Target, HMA domain-containing protein from Bacteroidota: MKVLGMILSMLMITGLSYAQSTQEAEIKTSAECGSCKERLEGKLNYVGGIRFAELDVESKMLTVKFSPKKISLEEIRTIISELGYDADDVKANPEAVEKLPSCCKPGGMEK
Starting design, an antibody Fv (VH and VL) and the first reference: VH: QVQLQQPGSELVRPGASVKLSCKASGYDVYIKATHWVKQRPGQGLEWIGNIDPLLKTINYNEKFKRKATLTVDTSSNTAYMELSSLTSEDSAVYFCTVGQLEYWGQGTSVTVSS VL: DVVMTQTPLSLPVSLGDQASISCRSSQSLLEDDGNTFVHWYLQKPGQSPKLLIYKISNRASGVPDRFSGSGSGTDFTLKISRVEAEDLGVYFCSQATYLPATFGGGTKLEIK

Predicted starting complex, target first:
Amino acid sequence: MKVLGMILSMLMITGLSYAQSTQEAEIKTSAECGSCKERLEGKLNYVGGIRFAELDVESKMLTVKFSPKKISLEEIRTIISELGYDADDVKANPEAVEKLPSCCKPGGMEK
Amino acid sequence: QVQLQQPGSELVRPGASVKLSCKASGYDVYIKATHWVKQRPGQGLEWIGNIDPLLKTINYNEKFKRKATLTVDTSSNTAYMELSSLTSEDSAVYFCTVGQLEYWGQGTSVTVSS
Amino acid sequence: DVVMTQTPLSLPVSLGDQASISCRSSQSLLEDDGNTFVHWYLQKPGQSPKLLIYKISNRASGVPDRFSGSGSGTDFTLKISRVEAEDLGVYFCSQATYLPATFGGGTKLEIK
């Protein structure tokens, strides 16, 4: 098991991460429905430093493209939490969850 | 429908303060930023500042930093701007607007007169 | 601060004419996040500004298709293909890409 193979993999990932003035990330959310998609995208697409945000309702994955000089990925996760959704390891703000429509609360779309 | 309700006019004396209200309906003032804009005849439109309670940000145009104070009361879904130490140069129409200046209130005409 | 220079200041027209209004920014409004918050408004006397075009070229809800916006970088244009009486008033551009948000000086669209 050779260090050379690991170095090549790390260099390729690192090079891609720093090639641009913007970065793209995927954030796992608890969002489950079209109303959740509208709420998340409707706020995030108007946050400074975010070029776009798109939720895939089926996978609950939010794709975000952003400028790290203006906003960090951690700040984006915090905004999602304040909207009432989990964002990776950041748990939804409980007060925000209470304000969600039934279909947007955890398990609300489970049939 | 997004609607922003502002009082029509305020008559105030020089040196006093006034607190202008902007009652929102059709959205939650906690989630969308509220902006304030001044319009004097012949002077055009001037952005005063904004407040975004979700992002926990307040931004002021440097020109108004010592003049205006922005607050929000989420329980009444109302944004406020307080103007202090009023002079005749503060006589204007003041609008609130939401988001990125997309929906506007009807404006409050402030007249500073002795 | 970004200066928005709007021309012309007065635009006399006959009904049915095409009208074109320009805004030029003092610096590029093309951000590295891809957002360009340039909007166009119509303000009638005693009223608040009404949004016509947002983000350069998108018509607001209920705005007739005779209104169109275009531009990039520093140069932005509002066109009205056939002026109607309801289109008369003062037009403003705005930018909110950089704080403080700033406005053009206005263009009065009026009958010859």

Every structure, contact and outcome described here is computed by a model; none has been measured in a laboratory.

What happens when L54R in VH puts a long, positively charged side chain in place of a greasy one in CDR-H2?

Prediction: the mutation is predicted to be highly damaging, so the reference stays. In the reference, VH Leu54 rests against Ile79, Glu82 and Leu83 of the target. The mutant's modelled complex is too uncertain to show where Arg54 goes. A likely reason is that a charged side chain is a poor partner for the apolar Ile79 and Leu83, even with the acidic Glu82 nearby.

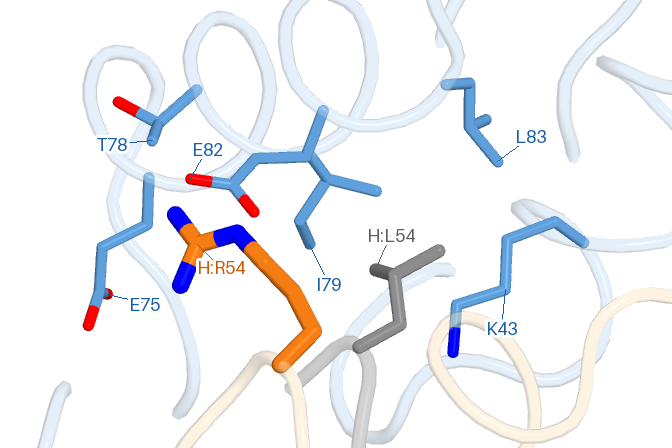
L54R in VH, with the old side chain in gray, the new one in orange and target residues, among them Ile79, Glu82 and Leu83, in blue. Throughout, dashed lines are the polar contacts of just the one model drawn; the text counts only contacts that most of the models share.

Can two modest changes be made together: L55F in VH, which enlarges an apolar side chain in CDR-H2, plus E31D in VL, which shortens an acid in CDR-L1?

Prediction: this double mutant is far inferior by the score, and the reference is kept. Before the change, VH Leu55 sits on target Lys43 and Ile79, while VL Glu31 forms a salt bridge with target Lys70. Neither new side chain can be placed with confidence. Phe55 may be too large for its site and Asp31 may be too short for its partner, but the pair cannot show which matters.

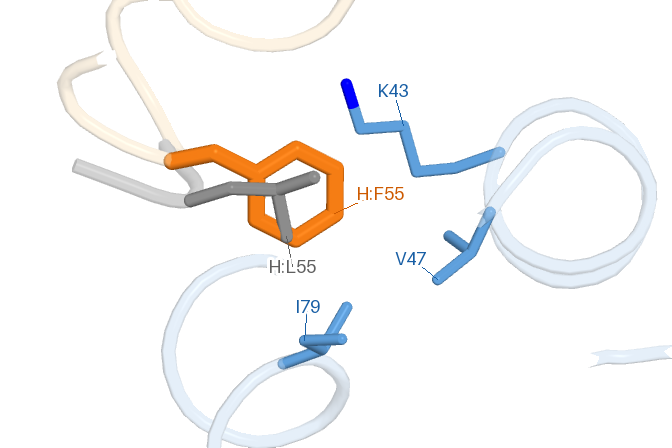
L55F in VH, drawn with target residues Lys43, Val47 and Ile79.

Does K55F in VL, which trades a charged, flexible side chain in CDR-L2 for an aromatic ring, change anything?

Prediction: the mutation is predicted to be tolerated, with no clear gain or loss, and the reference remains in place. VL Lys55 lies against target Tyr46, and Phe55 does the same. Aromatic contact with the tyrosine probably makes up for the missing lysine. Elsewhere, VL Asp33 loses its contact with target Gly49, including a hydrogen bond to that residue's backbone, without a visible penalty overall.

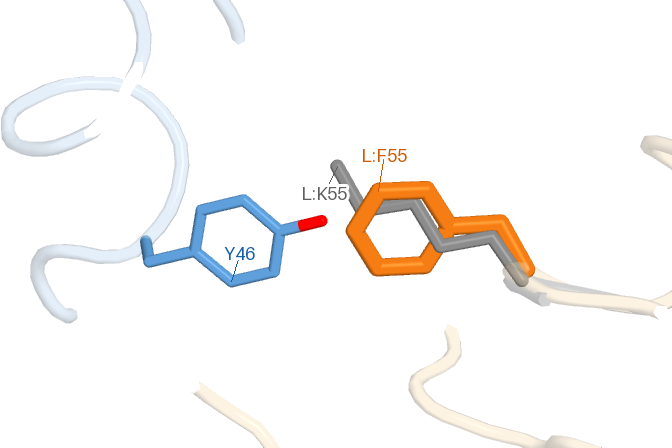
K55F in VL beside target Tyr46, with the old binder laid onto the new pose.

What does G99H in VH do, giving a side chain to a CDR-H3 position that has none?

Prediction: the mutant outperforms the reference in silico and becomes the new reference. VH Gly99 makes no lasting contact with the target, whereas His99 lies against target Tyr46. The likely benefit is an aromatic ring offered to an aromatic residue. Other contacts appear as well: VH Glu102 hydrogen-bonds to Tyr46, VH Ile31 touches Lys43, and VL Asn35 reaches Arg51.

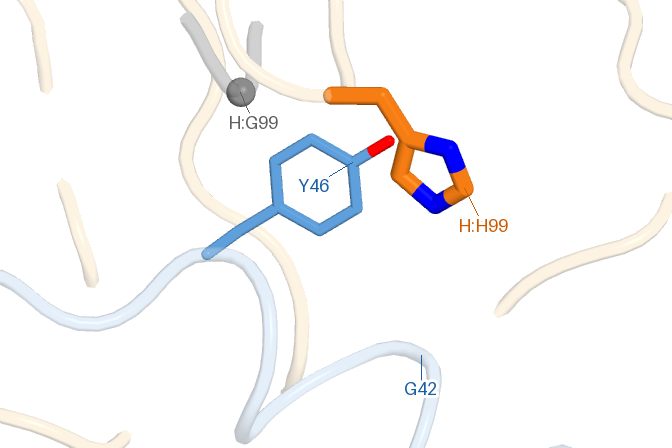
G99H in VH, drawn with target residues Gly42 and Tyr46.

How does CDR-L1 respond to L30V plus E31D in VL, two neighboring side chains that each become smaller?

Prediction: the pair is predicted to weaken binding, and the reference is unchanged. Residue 30 of VL has no direct role at the interface as either leucine or valine. At position 31, the salt bridge from Glu31 to target Lys70 disappears, and Asp31 finds no replacement. The shorter acid may simply hold this partner less well. VL Asn35 also loses Arg51, and the two mutations are not separated here.

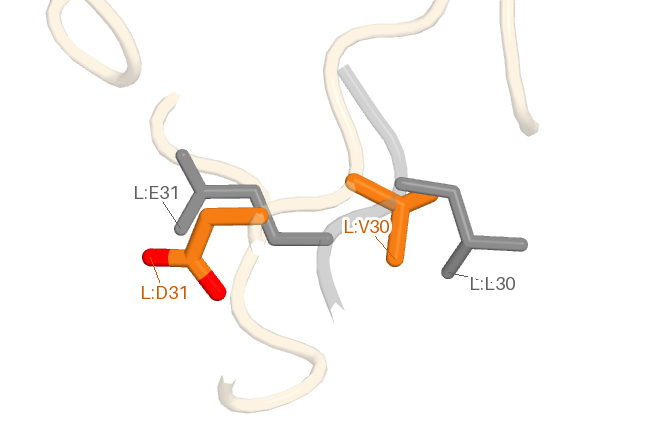
L30V and E31D in VL, with the old binder laid onto the new pose and no target residue close enough to be drawn.

What if I31Y in VH, which brings a larger, aromatic side chain to CDR-H1, is joined by K55V in VL, which removes a charge from CDR-L2?

Prediction: the double mutant is expected to hurt, so the reference holds. VH Ile31 touches target Arg39, Lys43 and Leu83, and its backbone hydrogen-bonds to Lys43; Tyr31 keeps only Leu83. VL Lys55 hydrogen-bonds to the backbone of target Asn45, a bond that apolar Val55 cannot make with its side chain. VL Asn35 also loses its contacts with Ile50 and Arg51. Both sites lose contacts, so the blame cannot be divided.

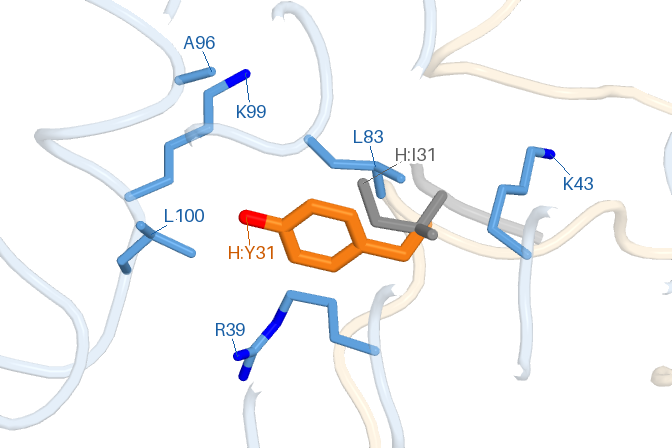
I31Y in VH, drawn with target residues including Arg39, Lys43 and Leu83.

Does L30V in VL, a small trim of an apolar side chain in CDR-L1, matter by itself?

Prediction: the mutant scores about level with the reference, which is retained. Neither VL Leu30 nor Val30 has a lasting contact with the target. A neutral result is reasonable for a conservative change at a residue that does not touch the target.

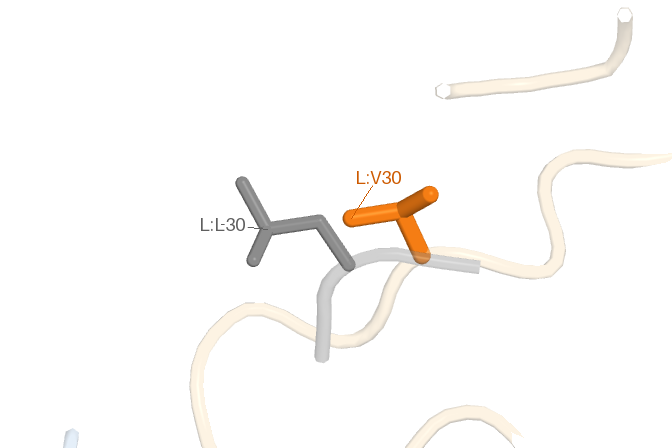
L30V in VL, with no target residue close enough to be drawn.

What is the effect of A33V in VH, a slightly larger apolar residue in CDR-H1, plus D33N in VL, which removes a negative charge from CDR-L1?

Prediction: the combination is inferior by the score, and the reference stays. VL Asp33 forms a salt bridge with target Lys70, hydrogen-bonds to the backbone of Gly49 and touches Ser67. Asn33 is left with only faint contacts to Gly49, Ile50 and Arg51. A neutral amide cannot replace a salt bridge, which is a plausible cause. VH residue 33 grazes Lys43 before and after, but VH Leu55 loses its contact with that lysine, so A33V is not cleared.

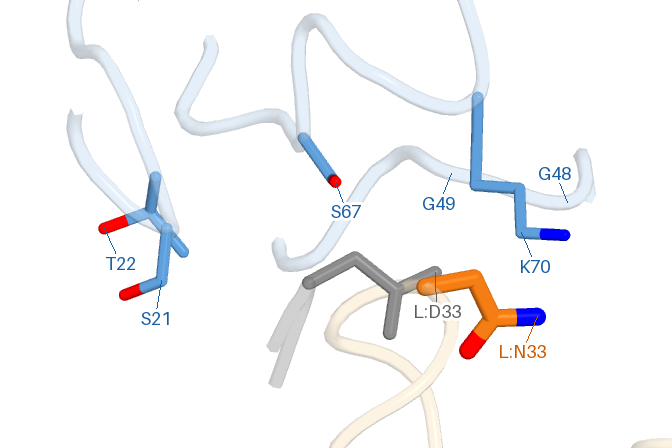
D33N in VL, drawn with target residues including Gly49, Ser67 and Lys70.

Now N35D in VL, which adds a negative charge to CDR-L1, plus T97N in VL, which swaps one polar residue for another in CDR-L3: what do they do together?

Prediction: the double mutant is predicted to strengthen binding and becomes the new reference. VL Asn35 hydrogen-bonds to the backbone of target Ile50 and touches Arg51; Asp35 instead forms a salt bridge with Arg51. Opposite charges offer a sensible explanation. VL Asp33 also gains contact with Ser21 and a hydrogen bond to Ser67. Residue 97 has no lasting contact in either form, but its share of the gain remains untested.

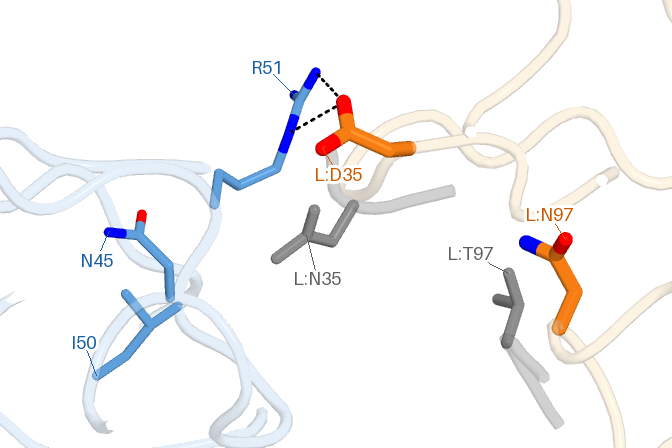
N35D and T97N in VL, drawn with target residues Asn45, Ile50 and Arg51.

Can VH do without two of its larger side chains, through Y30I in CDR-H1 plus L55G in CDR-H2?

Prediction: the pair is predicted to be severely damaging, and the reference is kept. VH Tyr30 has only slight contact with target Glu82 and Lys99, while VH Leu55 sits on Lys43 and Ile79. The mutant complex is not modelled reliably enough to read either new residue. Glycine has no side chain to cover Lys43 and Ile79, which may explain much of the drop, though Y30I could also contribute.

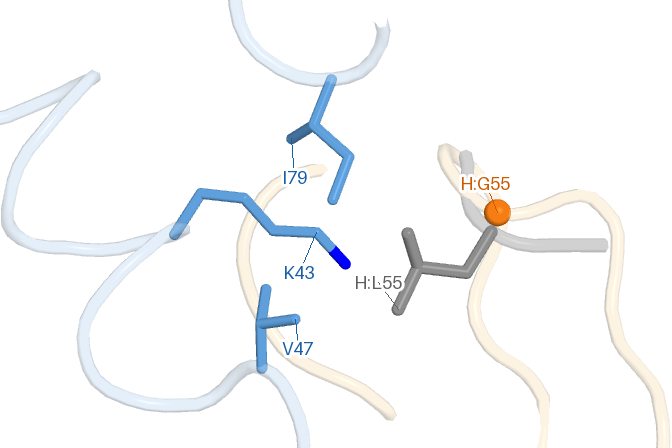
L55G in VH, drawn with target residues Lys43, Val47 and Ile79.

Does L30V in VL behave the same way in the current reference, where Asp35 and Asn97 are now present?

Prediction: this time the mutation underperforms in silico, and the reference stands. Residue 30 still does not touch the target. Even so, VL Asp35 loses its salt bridge with Arg51, and VL Asp33 loses Ser21 and Ser67. These losses fit the lower ranking, but the contacts do not show why a residue away from the interface should cause them.

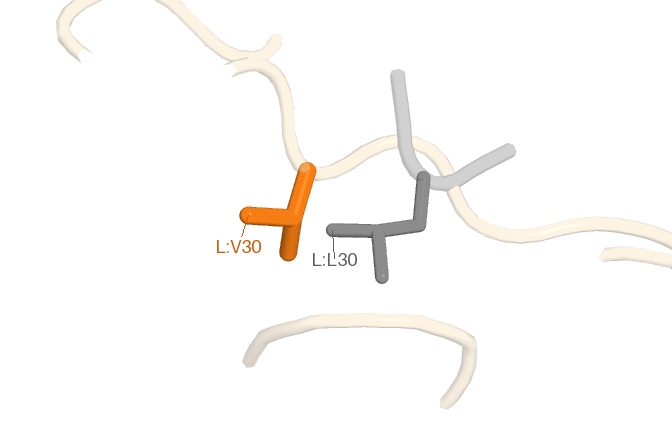
L30V in VL in the current reference, with no target residue close enough to be drawn.

And E31D in VL alone, which shortens the CDR-L1 acid but keeps its charge?

Prediction: the mutant is expected to hurt, leaving the reference as it is. Asp31 still forms the salt bridge with target Lys70 that Glu31 makes. VL Asp33 gains a hydrogen bond from its own backbone to Arg51, but no longer rests against Ser21 and Ser67. The shorter side chain may suit the loop less well; the contacts alone do not settle the matter.

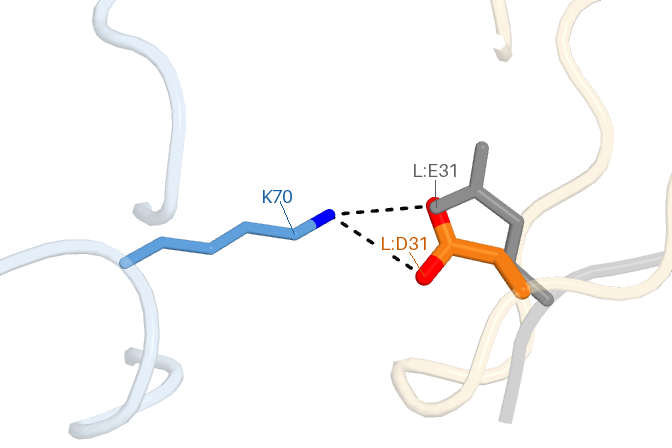
E31D in VL, drawn with target Lys70.

What follows from D52F in VH, where an acid in CDR-H2 gives way to an aromatic ring?

Prediction: the mutation is predicted to weaken binding greatly, and the reference is not replaced. VH Asp52 forms a salt bridge with target Lys43. No trustworthy position emerges for Phe52, but an uncharged ring cannot make that bridge, which probably accounts for at least part of the loss.

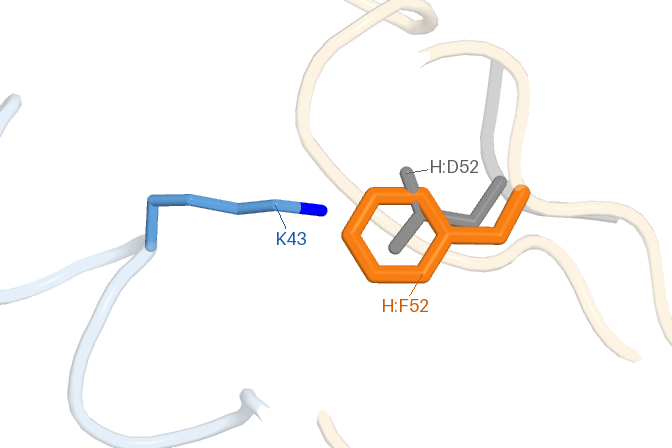
D52F in VH beside target Lys43, with the mutant laid onto the earlier design's pose.

Can CDR-H2 be reshaped while staying apolar, with L54F plus L55I in VH?

Prediction: the double mutant is inferior by the score, so the reference remains. Phe54 keeps the contacts of Leu54 with target Lys43, Glu82 and Leu83, and adds Ile79. Ile55, however, only grazes Lys43, whereas Leu55 covers both Lys43 and Ile79. The different shape of isoleucine may be the weak point, but the larger Phe54 cannot be ruled out.

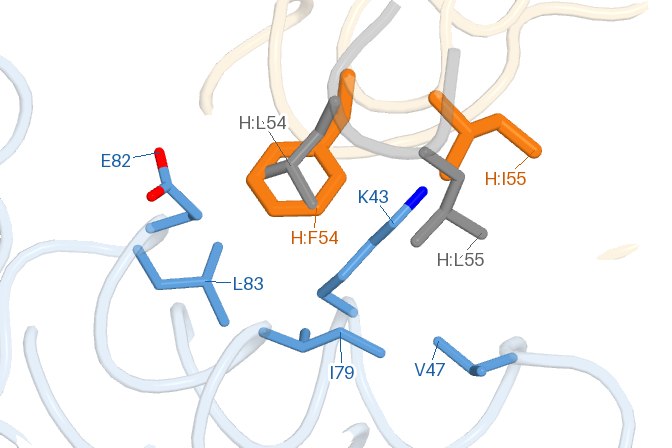
L54F and L55I in VH, drawn with target residues including Lys43, Ile79, Glu82 and Leu83.

What if H99G in VH removes the CDR-H3 ring while D35N in VL removes a CDR-L1 charge?

Prediction: the pair is predicted to be damaging, and the reference carries on. VH His99 gives up its contact with target Tyr46. VL Asp35 gives up its salt bridge with Arg51, and Asn35 barely meets Asn45, Ile50 and Arg51. VL Lys55 gains contact with Tyr46, but VL Asp33 loses Ser21 and Ser67. Lost aromatic contact and lost charge pairing both fit the result, in unknown proportions.

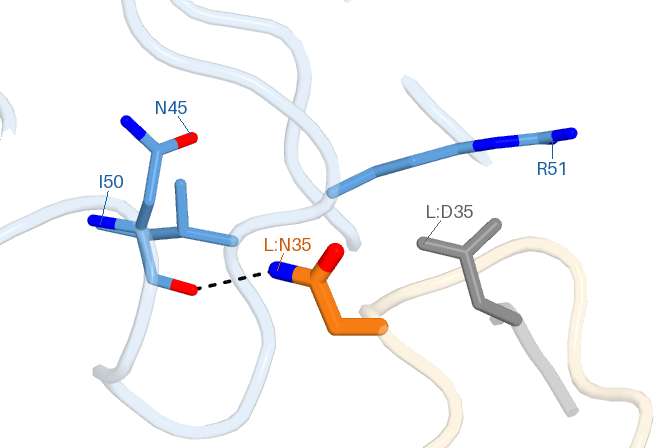
D35N in VL, drawn with target residues Asn45, Ile50 and Arg51.

Finally, what does L30V plus T36N in VL do, a smaller apolar residue and a larger polar one in CDR-L1?

Prediction: the double mutant is predicted to be advantageous and becomes the reference. Val30 again makes no contact, but Asn36 reaches target Arg51, which Thr36 does not. The whole pose shifts: VL Asp35 now touches Gly48, hydrogen-bonds to the backbone of Gly49 and forms a salt bridge with Lys70, while VL Glu31 loses Lys70 and VL Asp33 loses Ser21 and Ser67. Since L30V alone weakens this same reference, the gain depends on T36N, perhaps through its polar contact with Arg51.

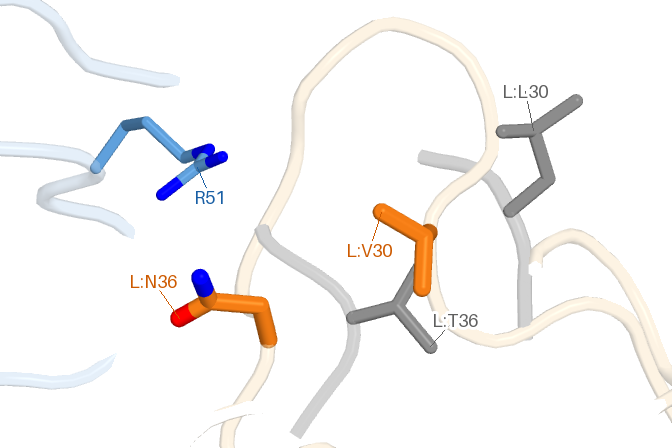
L30V and T36N in VL near target Arg51, with the old binder laid onto the new pose.

This last mutant is the best design overall and is predicted to be far better than the start, although its modelled interface is only moderately confident. It carries G99H in VH and L30V, N35D, T36N and T97N in VL.

Final design: VH: QVQLQQPGSELVRPGASVKLSCKASGYDVYIKATHWVKQRPGQGLEWIGNIDPLLKTINYNEKFKRKATLTVDTSSNTAYMELSSLTSEDSAVYFCTVHQLEYWGQGTSVTVSS VL: DVVMTQTPLSLPVSLGDQASISCRSSQSLVEDDGDNFVHWYLQKPGQSPKLLIYKISNRASGVPDRFSGSGSGTDFTLKISRVEAEDLGVYFCSQANYLPATFGGGTKLEIK

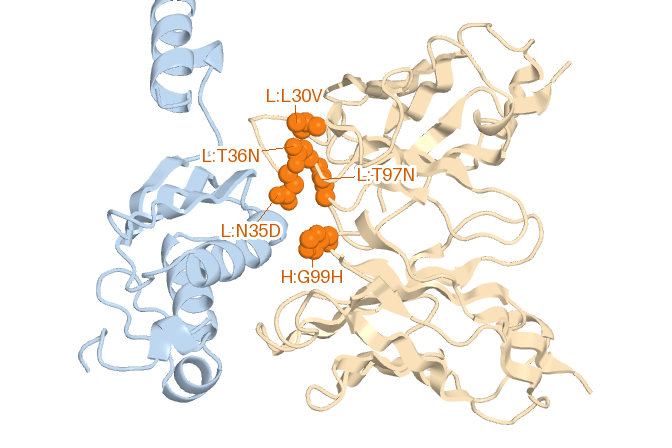
The whole final complex, with the target in pale blue, the binder in pale orange and the side chains that differ from the start as orange spheres.

What does this target seem to want? On the VH side, the predictions favor an acid at position 52 facing Lys43, and a leucine at 54 against the apolar Ile79 and Leu83 region; arginine there fares very badly. Leucine also looks best at 55, where phenylalanine, glycine and isoleucine all accompany losses, though always alongside another mutation. Ile31 is worth keeping, with similar doubt. At 99, histidine beside Tyr46 is favored over glycine.

On the VL side, the target's Lys65, Lys70 and Arg51 call for acidic partners. Asp33 and Asp35 fill that role, although their mutations were tested only in pairs. Asn36 adds a polar contact with Arg51. Glu31 is favored over aspartate in the earlier references, but it no longer pairs with Lys70 in the final pose, so its present value is open. Position 55 accepts lysine or phenylalanine; valine appears only in a losing pair.

The predictions advise against putting positive charge on the apolar patch, removing acids that face lysine or arginine, and emptying position 55 of VH. They also urge caution at VL position 30, where the same mutation is neutral, harmful or part of a gain depending on its surroundings.